# Sequence variation at the interface of a nanobody and a DUF721 protein

The target is a DUF721 domain-containing protein from the Bacteroidota/Chlorobiota group.

Target sequence: MKHIDTKSRINKTLCLKEELESFMNYIGLDSKMQELKIIEIWNECVGDAISNYSTPVGIRKNKLIVKAENAAWRYELSLKKEEIINNLNKKLKNKIIREIIFV

Starting nanobody sequence: QLQLVESGGGLVQAGGSMRLSCAASGTISRYEVGWHRQAPGKQRELVARIFFDNTKYDDSVKGRFTISRDNTKNTVYLQMNSLKVEDTAVYYCAAKEISWSFDRENSDYWGQGTQVTVSS

All structures and effects on binding described here come from prediction, not measurement.

## CDR3 beside target R60

The first trial introduces S107Y in the nanobody's CDR3 (numbered sequentially along the chain), and the change is predicted to improve binding. S107 only grazes target R60, and the tyrosine has no lasting contact, so local contacts do not explain the gain. Elsewhere, binder F51 trades target V103 for R60 and I101, and binder D53 loses its salt bridge to target K67. S107Y is carried forward.

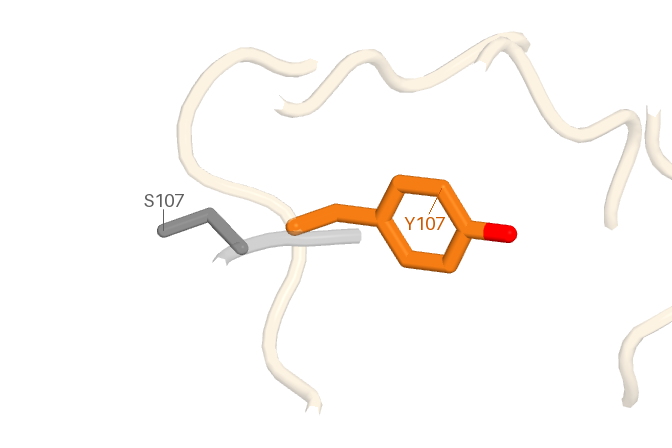
S107Y is shown with the old side chain in gray and the new in orange; target residues, blue in close-ups, are too distant to appear here. Dashes in these pictures mark polar contacts in a single prediction; the discussion ignores those that don't recur across predictions.

Next, K96A and N106D are together computed to be favorable. Neither original residue holds a steady contact in the best design so far, whereas A96 brushes target R60 and D106 forms a backbone hydrogen bond to it. Binder E32 also gains a salt bridge to target K61. Removing a positive charge and adding a negative one plausibly suits this basic patch, although the contributions cannot be separated. Both changes are kept.

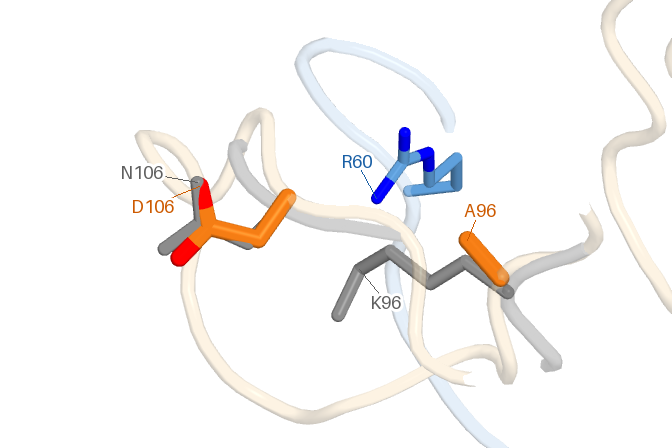
K96A and N106D appear beside target R60, with the old binder superimposed on the new pose.

## CDR3 and CDR2 along the target's helix and strands

Combining W100F with R104E is predicted to be strongly deleterious. Binder W100 lies against target helix residues Q34, E35 and I38 and the strand from P56 to I59, and makes a backbone hydrogen bond to target Y26. Phenylalanine retains most of this packing but loses I59 and the bond. E104 relieves a like-charge approach to target R60, yet gives up a backbone hydrogen bond to it. The smaller ring may fill the site less well, but either change could be responsible, and neither is kept.

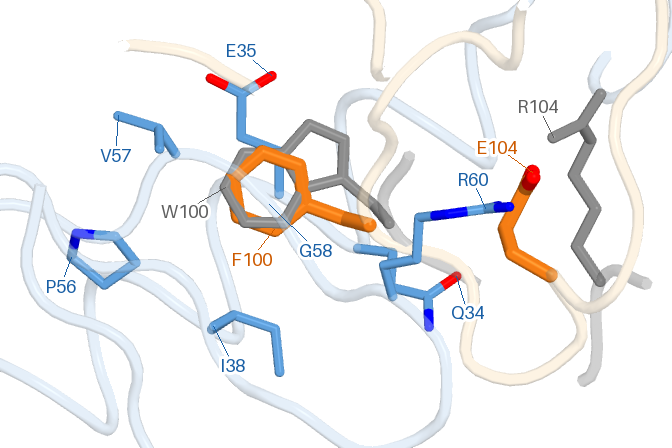
W100F and R104E are drawn with target Q34, E35, I38, P56, V57, G58 and R60.

The fourth trial, F51S with W100R, is expected to hurt binding severely. The variant cannot be placed reliably on the target, so its contacts are unknown. Beforehand, binder F51 in CDR2 rests against target R60, K63, I65 and I101, while W100 spans helix and strand. Making both aromatic residues polar probably removes too much nonpolar packing, and the pair is set aside.

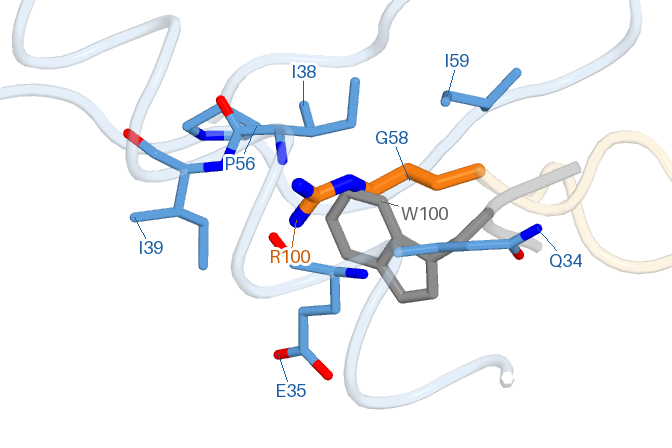
W100R, with the variant overlaid on the earlier design's pose, is shown among target Q34, E35, I38, I39, P56, G58 and I59.

A96Y together with S99M is computed to be highly unfavorable. Y96 meets target R60 more fully than alanine does, and M99 preserves the main-chain hydrogen bond between binder position 99 and target I59. However, binder E32 loses its salt bridge to target K61, and binder F51 leaves R60. The added bulk may displace neighboring residues. Neither change is retained.

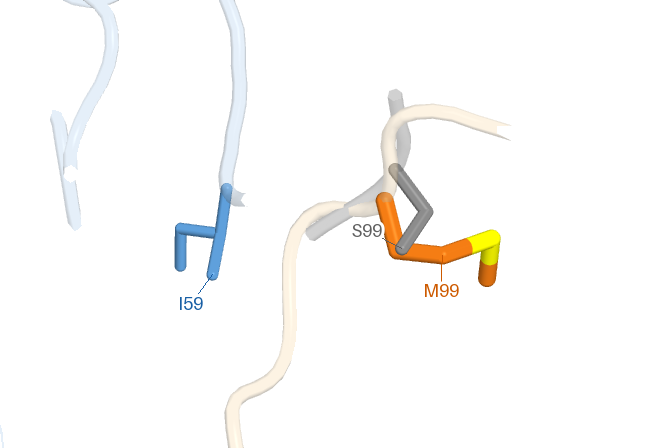
S99M is shown next to target I59.

Pairing R49K with S99I is predicted to impair binding greatly. Lysine leaves a positive charge near target K61, just as arginine does, and I99 still bonds to the backbone of target I59. The salt bridge from binder E32 is again lost, and binder I98 shifts from target V57 to I59. Crowding at position 99 is one possible cause, though this pair does not isolate it. The best design so far stands.

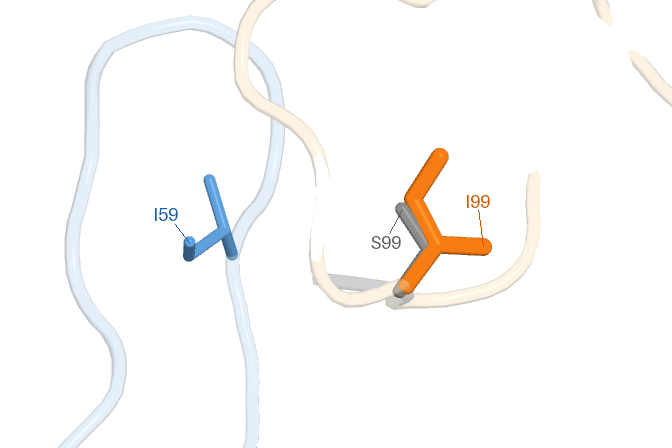
The view shows S99I and target I59.

In the seventh trial, R49Y and W100Q are predicted to be very harmful. Tyrosine removes the positive charge near target K61, but glutamine removes the large ring between the target's helix and strand, and no dependable bound arrangement emerges. The result fits a need for tryptophan at position 100, although a contribution from R49Y cannot be excluded. Both changes are dropped.

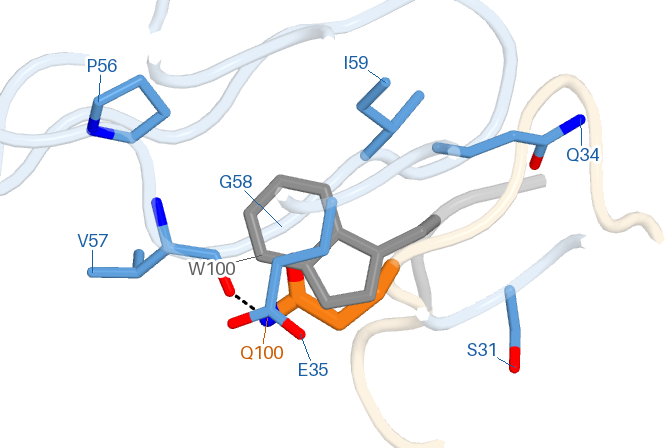
W100Q is drawn among target S31, Q34, E35 and P56 through I59.

## Around target I59, R60 and I65

Y107E alone is computed to be strongly unfavorable and is not kept. Where tyrosine now only skims target R60, glutamate forms a salt bridge with it. Meanwhile, the bridge between binder E32 and target K61 disappears, as does the packing of binder F51 against target K63. The new ion pair may rearrange the interface at a cost greater than its own contribution.

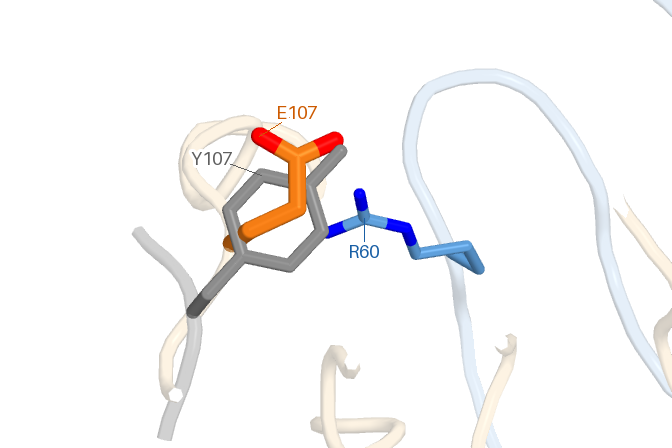
Y107E appears alongside target R60.

F51L with I98V is predicted to be neutral. Leucine keeps only target I65 from the phenylalanine's broader footprint, while valine retains target G58 and exchanges V57 for I65. Binder R30 and F52 pick up contacts with V57, which may offset the losses. Smaller hydrophobic residues thus appear tolerated at both positions, but the best design so far is unchanged.

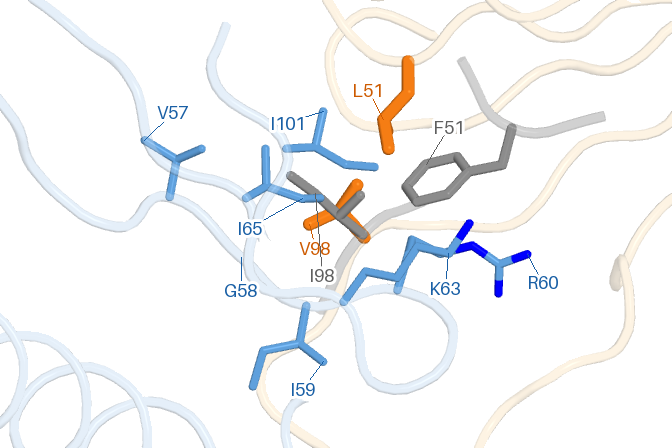
F51L and I98V are shown with target V57 through R60, K63, I65 and I101.

On its own, S99F is expected to hurt binding badly, and it is discarded. The main-chain hydrogen bond to target I59 persists, but binder F51 comes away from target R60 and K63. Because this trial isolates position 99, it strengthens the inference from methionine and isoleucine that large side chains fit poorly where the two backbones meet.

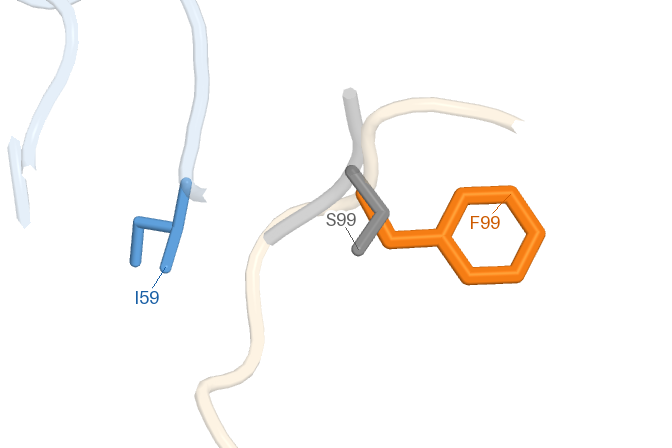
S99F is drawn beside target I59.

The change S101D is predicted to be harmless, though it brings no gain and is not adopted. Serine lightly touches target Q34, I59 and K61, and aspartate brushes only I59. Such marginal contact probably explains why either small polar residue serves.

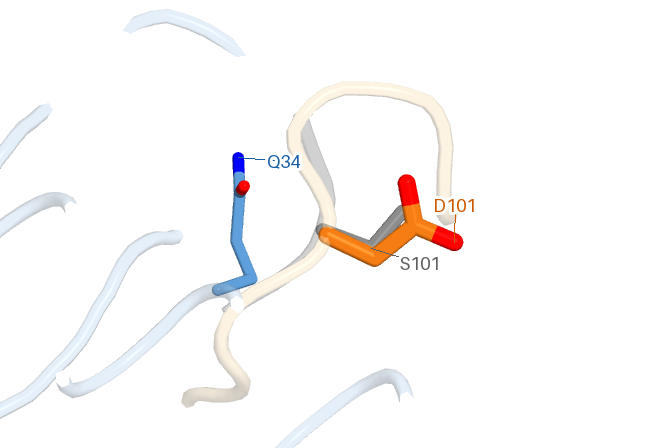
S101D is shown near target Q34.

The twelfth trial combines F51I and S99T, which are predicted to be beneficial. Isoleucine narrows the packing at position 51 to target I65, and threonine maintains the backbone bond to target I59. Binder R30 gains a hydrogen bond to the backbone of target V57, binder F52 moves from target I101 to V57, and binder N54 settles against I101, although binder E32 loses its bridge to target K61. Threonine may be small enough to fit while its branching favors an extended backbone, but neither change can be credited alone. Both are carried forward.

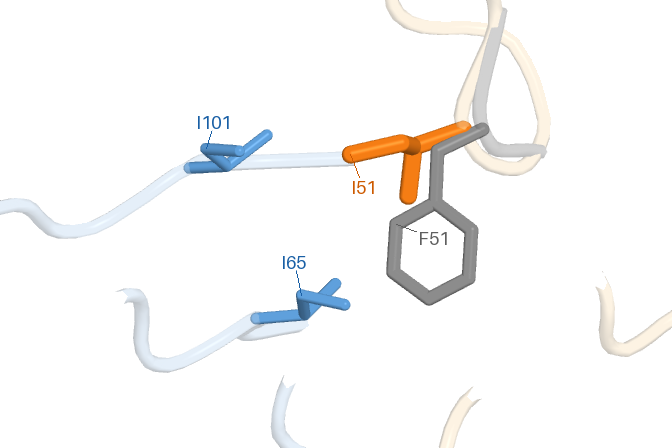
F51I is drawn with target I65 and I101, the old binder being superimposed on the new pose.

## Target loops and the terminal strand

S101R with F102Y is predicted to impair binding. Unlike the lightly engaged serine, R101 forms a hydrogen bond to target N25 and a salt bridge to target D30. However, binder F102 nestles against target I59, N62, I96 and I97, whereas tyrosine merely grazes K61 and N62. The new polar contacts apparently fail to make up for the lost hydrophobic packing, and the pair is dropped.

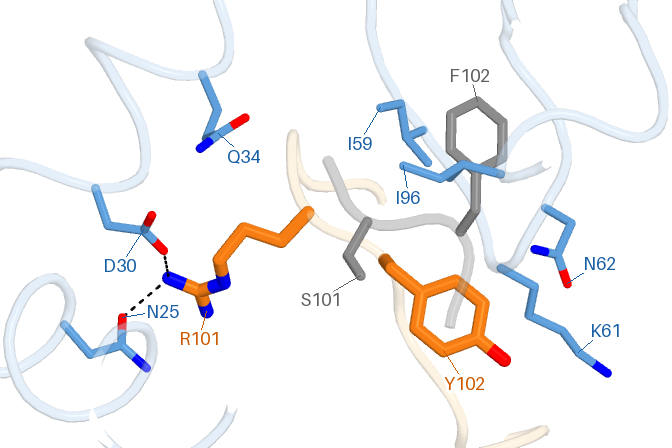
S101R and F102Y appear with target N25, D30, Q34, I59, K61, N62 and I96.

Introducing A96D and F102I is computed to be very unfavorable. D96 adds a salt bridge to the existing contact with target R60. I102 keeps target I96 and reaches Y26, but loses I59, N62 and I97. Poorer filling of the phenylalanine's site or the cost of partly burying an aspartate could account for the result. Neither change is kept.

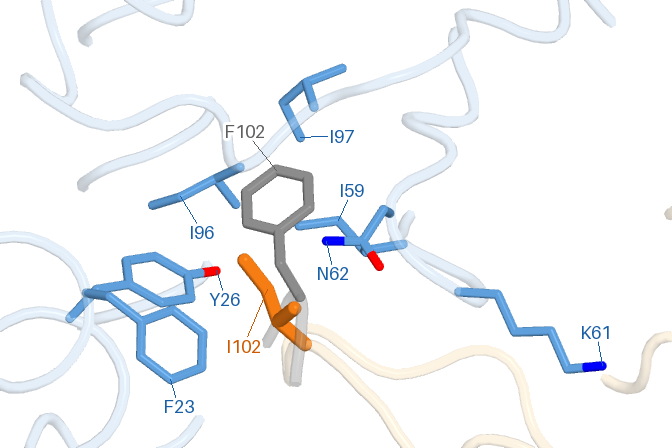
F102I is shown among target F23, Y26, I59, K61, N62, I96 and I97.

In CDR2, N54M is predicted to be harmful. Asparagine lies against target I101 and hydrogen-bonds to the backbone of the target's own F102. Methionine contacts target I101 and V103 but loses that bond, suggesting that a polar partner for this strand is worth more than extra nonpolar surface. N54 stays.

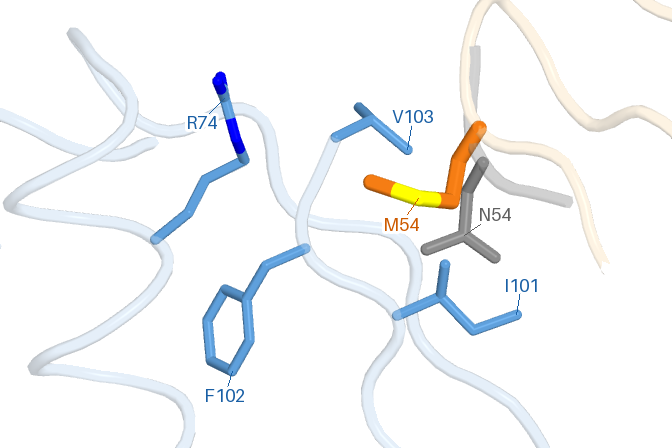
N54M is drawn with target R74, I101, F102 and V103.

F52I and F102Y together are expected to hurt binding. Binder F52 covers target V57, I65 and V103, of which isoleucine reaches only V103. Y102 holds target I59 and I96 but loses N62 and I97. Reduced packing at either site may outweigh a new salt bridge between binder D53 and target R74, and both phenylalanines remain.

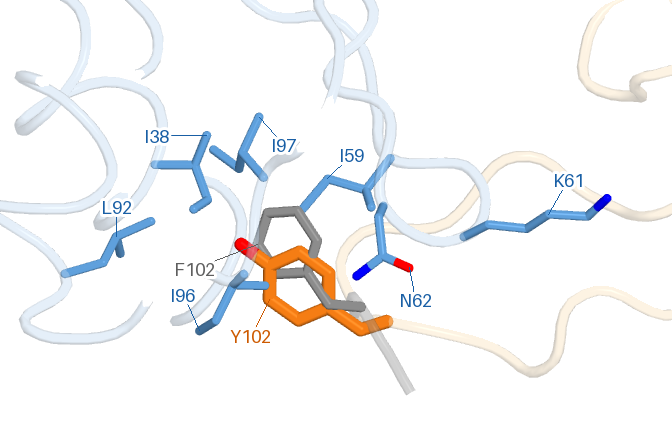
F102Y is shown with target I38, I59, K61, N62, L92, I96 and I97.

D106E is predicted to be neutral and is not adopted. In this setting, both aspartate and glutamate make only glancing contact with target R60, so the length of the acidic side chain seems to matter little.

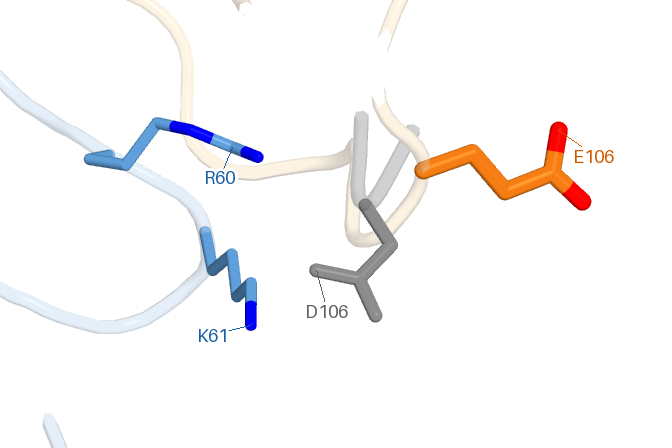
D106E appears near target R60 and K61.

## The interface as a whole

The best design overall carries F51I, K96A, S99T, N106D and S107Y. It is predicted to bind far better than the starting nanobody, and its interface is modelled with confidence.

Final nanobody sequence: QLQLVESGGGLVQAGGSMRLSCAASGTISRYEVGWHRQAPGKQRELVARIIFDNTKYDDSVKGRFTISRDNTKNTVYLQMNSLKVEDTAVYYCAAAEITWSFDREDYDYWGQGTQVTVSS

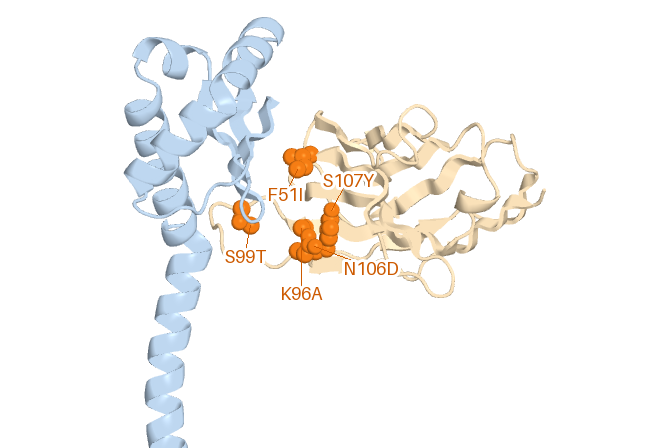
The whole final complex is shown with the target in pale blue, the binder in pale orange and side chains that differ from the start as orange spheres.

The predictions favor a binder whose CDR3 pairs with the backbone of target I59 through a small residue, threonine or serine, at position 99. They favor tryptophan at 100, between the target's helix and strand, and phenylalanine at 102, against target I59, I96 and I97, although both preferences rest on paired changes. In CDR2, they support a hydrophobic residue at 51 against target I65, phenylalanine at 52 across target V57, I65 and V103, and asparagine at 54 to bond with the terminal strand. Near the basic target residues R60 and K61, the preferred combination is alanine at 96, an acidic residue at 106 and tyrosine at 107.

The predictions disfavor bulk at binder position 99, glutamate at 107, methionine at 54 and variants that replace the aromatic residues at 100 or 102. They also caution against pursuing a new salt bridge at the expense of established packing.